Researcher: The target is an ABM domain-containing protein, with this sequence: MIMRIFQVVTRPGKEEEFAEFFHTIAIPLLRRTEGIVEVLPGAARPESPREFSVVMVWRDLASLKAFADEDYTRPHVDPAEEDLVESRLIRHYELVEGGIIRR

The starting binder is a nanobody, numbered sequentially along its chain: DVQLVESGGGLVQAGGSLRLSCAASGFTFSEYDMYWGRQAPGKGREWVSGINDDDGRAAYASSVKGRFTISRDNAKNTLYLQMNNLKPEDTALYYCARVDQVGKAGGGKPIYHWGQGTQVTVSS

Backbone model:
Amino acid sequence: MIMRIFQVVTRPGKEEEFAEFFHTIAIPLLRRTEGIVEVLPGAARPESPREFSVVMVWRDLASLKAFADEDYTRPHVDPAEEDLVESRLIRHYELVEGGIIRR
Amino acid sequence: DVQLVESGGGLVQAGGSLRLSCAASGFTFSEYDMYWGRQAPGKGREWVSGINDDDGRAAYASSVKGRFTISRDNAKNTLYLQMNNLKPEDTALYYCARVDQVGKAGGGKPIYHWGQGTQVTVSS
């Protein structure tokens, strides 16, 4: 399975707006996305108030490509989306199983 | 085919109100998140508000929060935008969209189906 990390740094002054979008729109959309096995959404902490992240576990590469296109390592920027984001980081890893603790 | 038809735009004086409607057909409306966006002359399209299909929770751009209210009537396949205390800067072509994916949510390919728009003009 593929672990995907998507990190956003918001534009200054857009933190609250992005947080509202994150909780009300983004998380529900990701939880319904075909091919996602796990979603760990991370909202900003006080020491990094403009940073948000999502750790996703994808079932396979084909489902990830259906979501993010053939060039899945590049961010997609749509001018029609609200301009809340200054920068984006995308990273992919092979998931190492057996390390997850659920208590 | 997905069809979205906006209506309810018009000319209104500053401080006035309008209610926009978006009639949806060609898909199961209750299963999709919906947006309102707008485009002022000479500017790019900007997001105004969104409402999820799950529990009907809404989000708003800071420029309209407290003045605009998004709602949906799943029985009528209709999305609404109540716009109060309108300002000249709200002048734009207003569009609704069915939301399939957003880029700022996990880095996926954005997939929206936009309507043709309804014009709102706010005179000072």

Modeller: All structures and outcomes here are computed predictions rather than measurements, and real binding may differ.

Researcher: Does the R57->Q/A105->S/G106->R variant bind more tightly than the starting sequence?

Modeller: No; predicted binding is weaker. In the starting binder, R57 in CDR2 rests against target T24. In CDR3, A105 touches target A26, and the G106 backbone hydrogen-bonds to target R4. The variant has no reliable placement on the target, and no single mutation can be blamed.

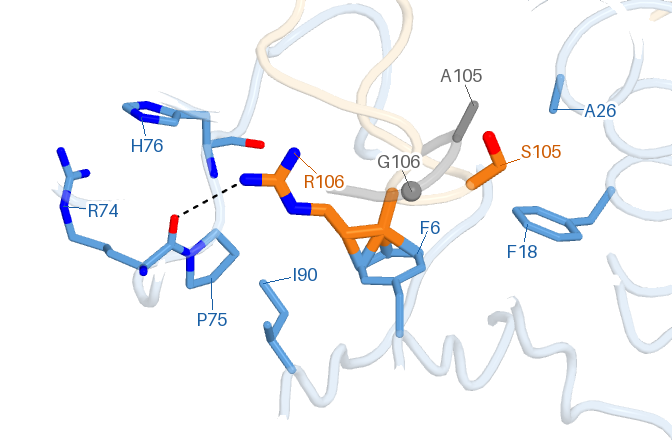
Binder mutations G106->R and A105->S, with old side chains gray, new ones orange, and target residues including F6, A26 and H76 blue. The close-ups each come from a single predicted structure, whose polar contacts are dashed; some don't hold up in repeat predictions, and the text doesn't count them.

Researcher: Is G107->Y a gain-of-affinity mutation?

Modeller: No, it reduces predicted affinity. Binder G107, in CDR3, also hydrogen-bonds to target R4 through its backbone. With tyrosine the binding geometry is uncertain, perhaps because the loop needs glycine's small size or flexibility.

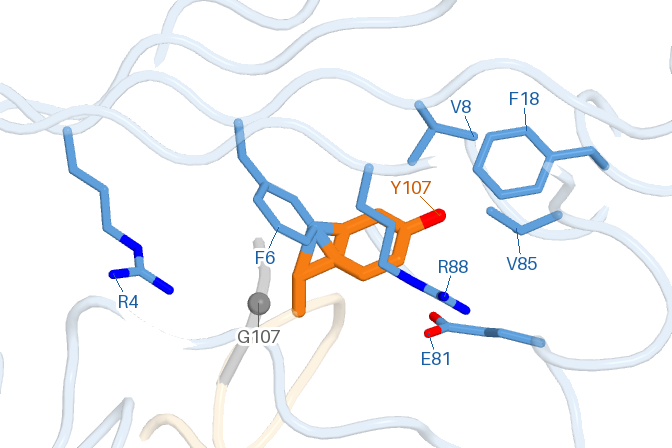
Binder mutation G107->Y, with target residues including R4, F6 and E81.

Researcher: Is binding impaired by V99->L?

Modeller: Not at all; it's predicted to be enhanced, and this becomes the parent sequence. At the base of CDR3, valine only grazes target L29, whereas the longer leucine packs against it, plausibly burying more hydrophobic surface. Binder framework residue W47 also gains contact with target E17 and F21, including a hydrogen bond to E17.

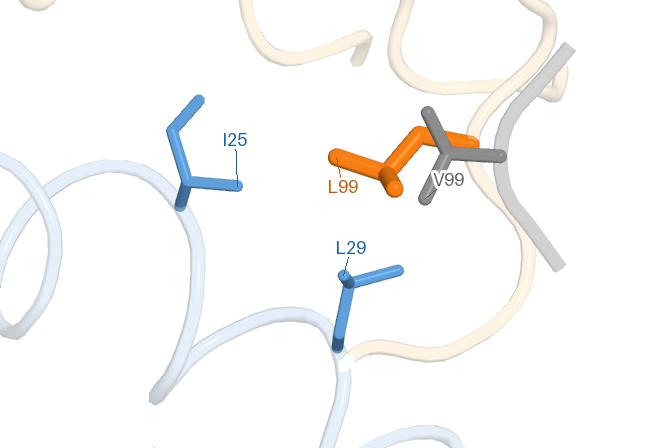
Binder mutation V99->L, with target I25 and L29.

Researcher: Does the Q101->M variant hold on to the target more tightly?

Modeller: Seemingly not; its modelled grip loosens sharply. Binder Q101, in CDR3, lies against target F67 and hydrogen-bonds to its backbone. Methionine is similar in length but lacks the amide, which may be why no dependable complex emerges.

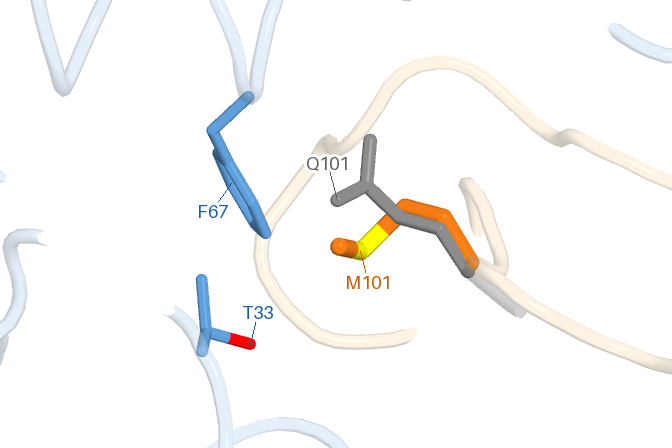
Binder mutation Q101->M, with target T33 and F67.

Researcher: Does I51->K/G103->H/G107->M bind more tightly than the parent sequence?

Modeller: No; computed binding is far weaker. Binder I51, in CDR2, only brushes target I25, while the backbones of G103 and G107 bond to target E81 and R4, respectively. Replacing these glycines could distort CDR3, but the new contacts are uncertain and the lysine may also contribute.

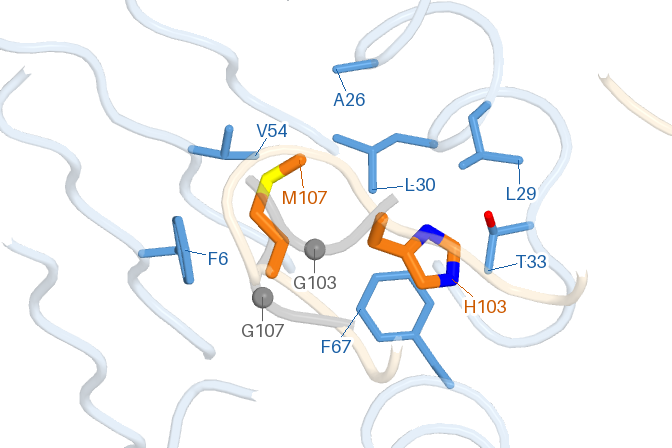
Binder mutations G107->M and G103->H, with target residues including F6, L29 and F67.

Researcher: Does A105->F/P110->R bring a gain in affinity?

Modeller: No, expected affinity falls steeply. In the parent sequence, CDR3 residue A105 sits against target F22, and P110 against target H76, D78 and E81. The variant cannot be placed reliably. Phenylalanine may be too bulky, or losing proline may loosen the loop, even though arginine could complement the nearby acids.

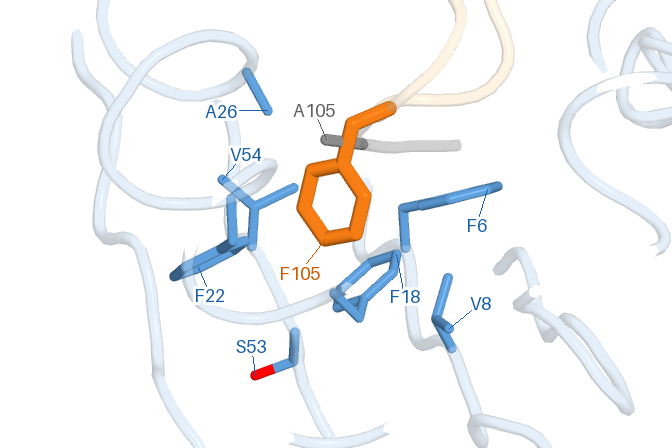
Binder mutation A105->F, with target residues including F18, F22 and A26.

Researcher: Is binding impaired by G106->F?

Modeller: Yes, severely impaired in the prediction. The binder glycine's backbone bonds to target R4, whereas phenylalanine yields no trustworthy arrangement. The surroundings are hydrophobic, so the trouble may be fitting a large, rigid ring.

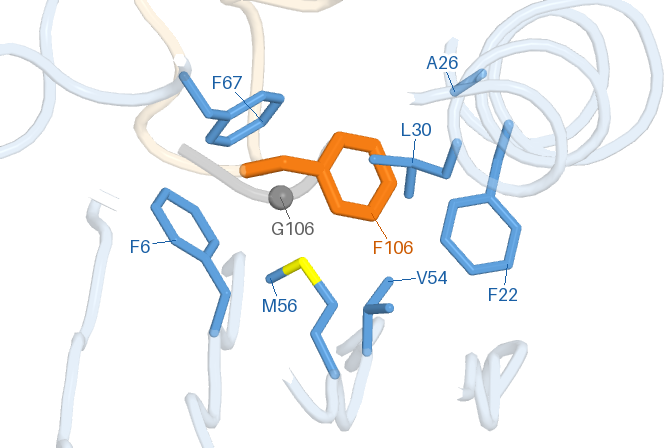
Binder mutation G106->F, with target residues including L30, M56 and F67.

Researcher: Does D53->S/K104->Y hold the target more tightly?

Modeller: Seemingly yes; predicted binding improves, and both mutations carry forward. In CDR2, serine gives up the aspartate's salt bridge to target R32. In CDR3, tyrosine keeps the lysine's contacts with target F18, F21 and E81, trades V85 for A80 and L84, and hydrogen-bonds to the A80 backbone.

Elsewhere, binder Y35 gains packing on target F21, while binder L99 eases away from target L29 and binder G103 loses its bond to target E81. Neither mutation can be credited alone.

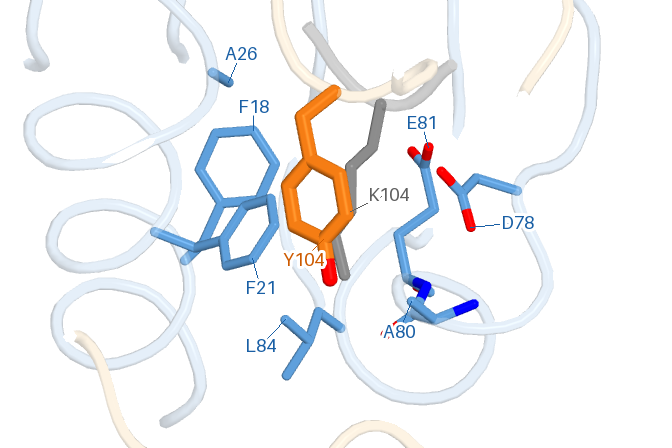
Binder mutation K104->Y, with target residues including F18, F21, A80 and L84.

Researcher: Does S53->Q/A105->I/P110->N bind more tightly than this parent sequence?

Modeller: No; modelled binding is weaker. Binder Q53 reaches target R32 better than serine, and I105 adds target F18 and V54 to alanine's contacts. Binder N110 replaces proline's packing on target H76 and D78 with a hydrogen bond to D78. However, binder Y104 and Y112 lose their bonds to target A80 and D78, respectively, so the extra contacts may come at the cost of the loop's fit.

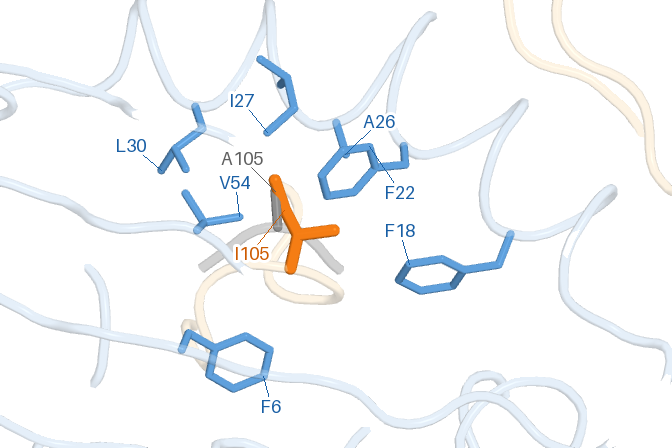
Binder mutation A105->I, with target residues including F18, F22 and V54.

Researcher: Does D33->I/N52->Q/A58->G raise affinity?

Modeller: No, predicted affinity is about the same, and the parent sequence stays. In CDR1, isoleucine exchanges a salt bridge with target R32 for packing on I25, L29 and R32. In CDR2, Q52 keeps asparagine's bond to the target T24 backbone and adds packing on T24 and P28. Binder position 58 hardly reaches the target either way. The gains and losses may cancel.

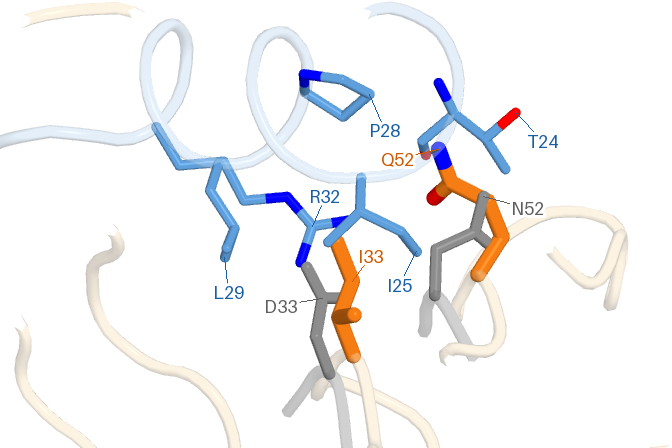
Binder mutations D33->I and N52->Q, with target T24, I25, P28, L29 and R32.

Researcher: Is binding impaired by N52->Y/G106->D/Y112->F?

Modeller: Yes, computed binding is greatly impaired. Binder Y52 retains the bond to target T24 and reaches P28. Binder D106 keeps its backbone bond to target R4 but puts a charge against hydrophobic L30, M56 and F67, probably a costly burial. In CDR3, F112 lacks tyrosine's hydroxyl and loses the hydrogen bond to target D78. The whole binder also shifts, further blurring the cause.

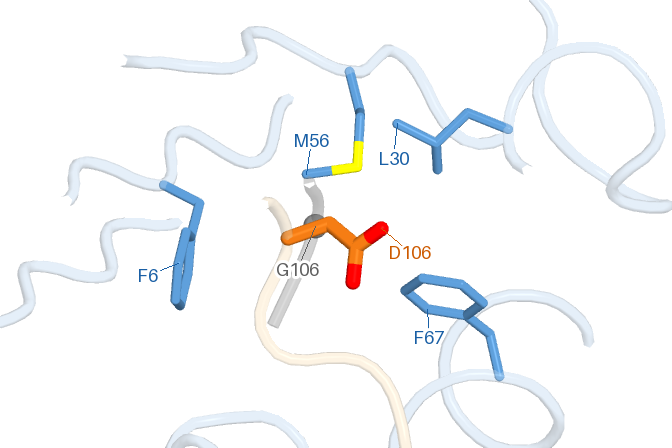
Binder mutation G106->D, with target F6, L30, M56 and F67.

Researcher: Does A59->K/Y104->G/G107->R hold on more tightly?

Modeller: Seemingly not; its predicted grip is far looser. Binder A59, in CDR2, fits against target E20, F21 and T24, where lysine might crowd it. The variant also removes the binder's Y104 ring and replaces the glycine bonded to target R4. Without a credible bound structure, any of these could be responsible.

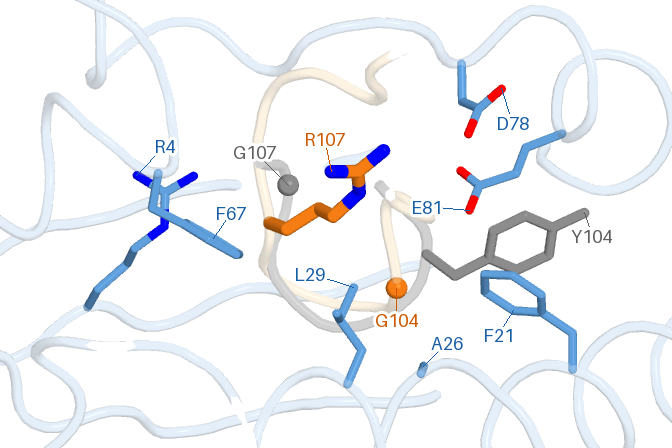
Binder mutations G107->R and Y104->G, with target residues including R4, F21 and E81.

Researcher: On the current parent sequence, does G107->Y give tighter binding?

Modeller: No; binding is expected to be much weaker. The backbone bond to target R4 survives, and the ring meets target F6 and L30. Yet binder A105 moves from target F22 toward F6 and F18, and binder Y104 loses its bond to target A80. Accommodating tyrosine seems to disturb its neighbours.

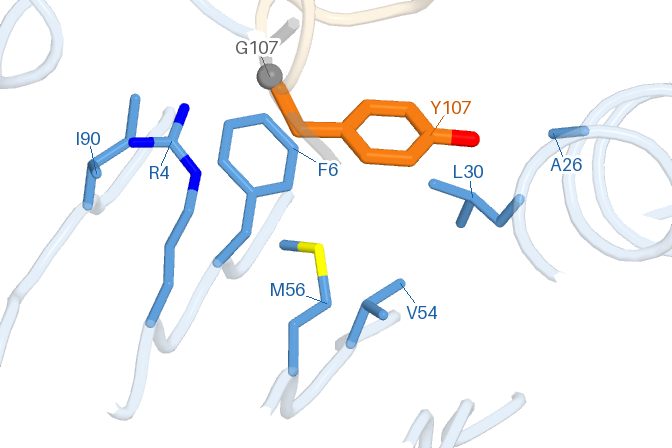
Binder mutation G107->Y, with target residues including R4, F6 and L30.

Researcher: Is Y104->S a gain-of-affinity mutation?

Modeller: No, modelled affinity is essentially unchanged, so tyrosine stays. Serine keeps contact with target F18 and E81 and the backbone bond to E81, but loses F21, A80 and L84. The aromatic ring therefore appears dispensable.

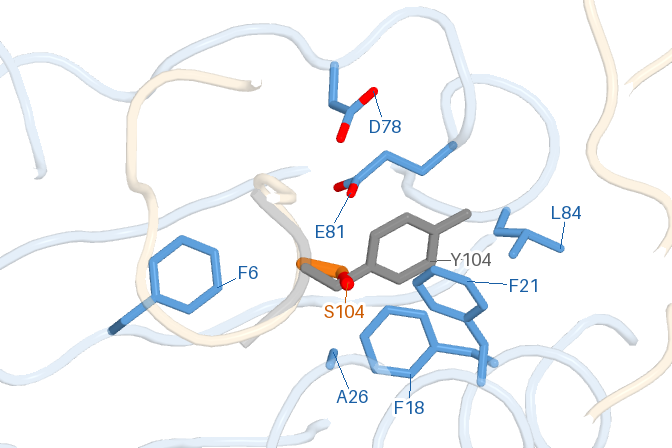
Binder mutation Y104->S, with target residues including F18, F21 and E81.

Researcher: Is binding impaired by Y104->R/A105->G/G106->V?

Modeller: Not at all; predicted binding is enhanced, and all three mutations join the parent sequence. Like tyrosine, binder R104 lies along target F18, F21, E81 and L84, but its charged tip adds a salt bridge to D83. Binder G105 gives up alanine's packing on target F22, A26, I27 and L30. Binder V106 loses the backbone bond to target R4 and instead nestles against A26, L30 and F67. Shrinking one residue may make room for its neighbour, though the individual effects are not isolated.

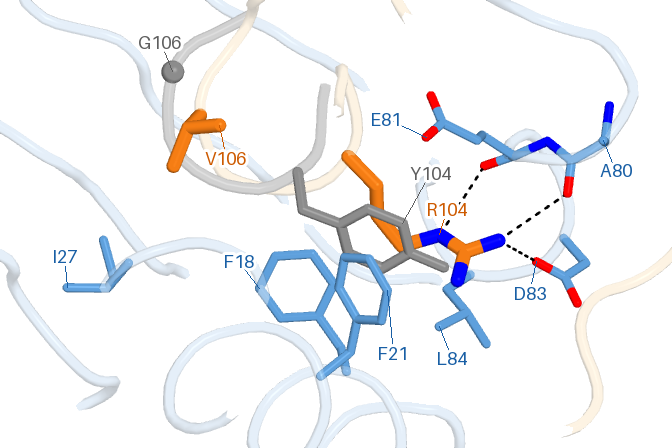
Binder mutations Y104->R and G106->V, with target residues including F18, F21, E81 and D83.

Researcher: Does N52->L/L99->F hold the target more tightly?

Modeller: Seemingly not; its computed grip loosens greatly. Binder L52 touches target P28 but loses asparagine's bond to the T24 backbone. Binder F99 presses on target L29, which leucine by now only skims, and binder W47 loses its hold on target E17. The missing hydrogen bond, the added bulk, or both could explain the result.

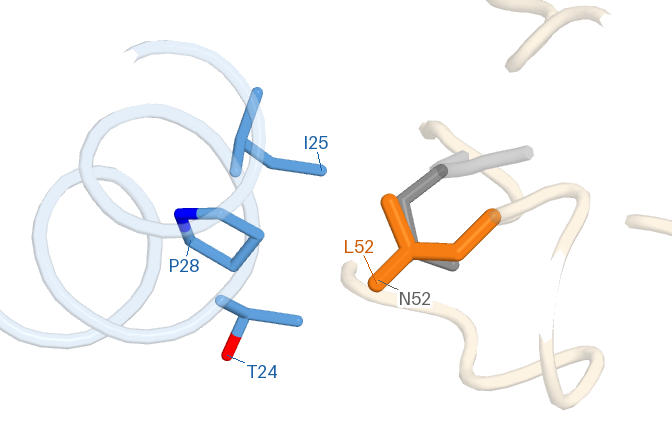
Binder mutation N52->L, with target T24, I25 and P28.

Researcher: Does L99->D bind more tightly than the parent sequence?

Modeller: No; predicted binding is far weaker. The binder's leucine lightly touches target I25 and L29, and aspartate leaves no convincing complex. A charge probably suits these hydrophobic neighbours poorly, or unsettles the base of CDR3.

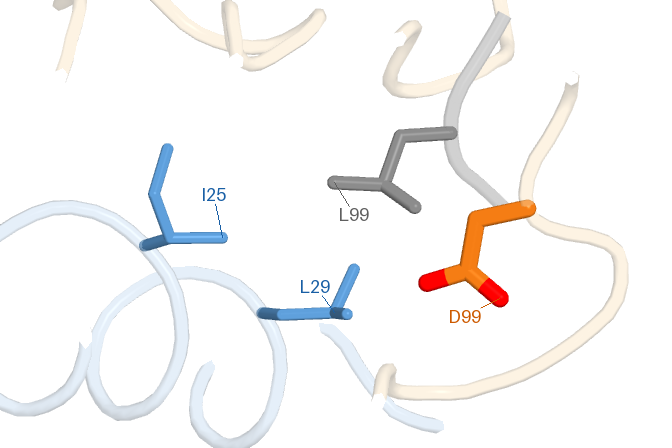
Binder mutation L99->D, with target I25 and L29.

Researcher: Which variant is best overall?

Modeller: The one carrying D53->S/V99->L/K104->R/A105->G/G106->V, predicted to bind far better than the start. Its sequence is: DVQLVESGGGLVQAGGSLRLSCAASGFTFSEYDMYWGRQAPGKGREWVSGINSDDGRAAYASSVKGRFTISRDNAKNTLYLQMNNLKPEDTALYYCARLDQVGRGVGGKPIYHWGQGTQVTVSS

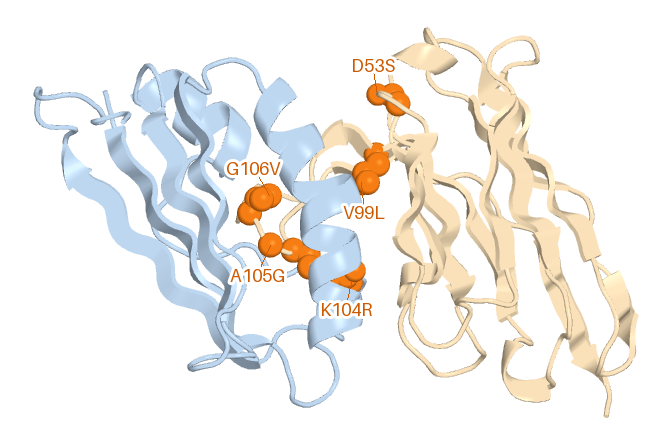
The whole final complex, with the target pale blue, the binder pale orange, and side chains that differ from the start as orange spheres.

Researcher: What does this target want from a binder?

Modeller: The predictions favor a CDR3 that combines modest hydrophobic side chains with polar anchors. In the best binder, V102 and V106 cover target F21, A26, L29, L30 and F67 between them, with glycines at binder positions 103, 105 and 107 and leucine at 99. The binder's Q101 amide bonds to the target F67 backbone, while P110 and Y112 meet the region around target E81. Arginine at binder position 104 reaches target D83, although this position seems tolerant, since serine matches tyrosine there.

Outside CDR3, the favored binder pairs D33 and D54 with target R32, and offers the N52 amide to the target T24 backbone. Its framework contributes too, with W47 on target E17 and F21 and K65 paired with target E20.

The predictions most directly disfavor aspartate at binder position 99, methionine at 101, phenylalanine at 106 and tyrosine at 107. Combined mutations also caution against a charge at 106, other large residues at 107, and replacing P110. Added packing is not enough in itself, and appears to backfire when it upsets the fit of the surrounding loop.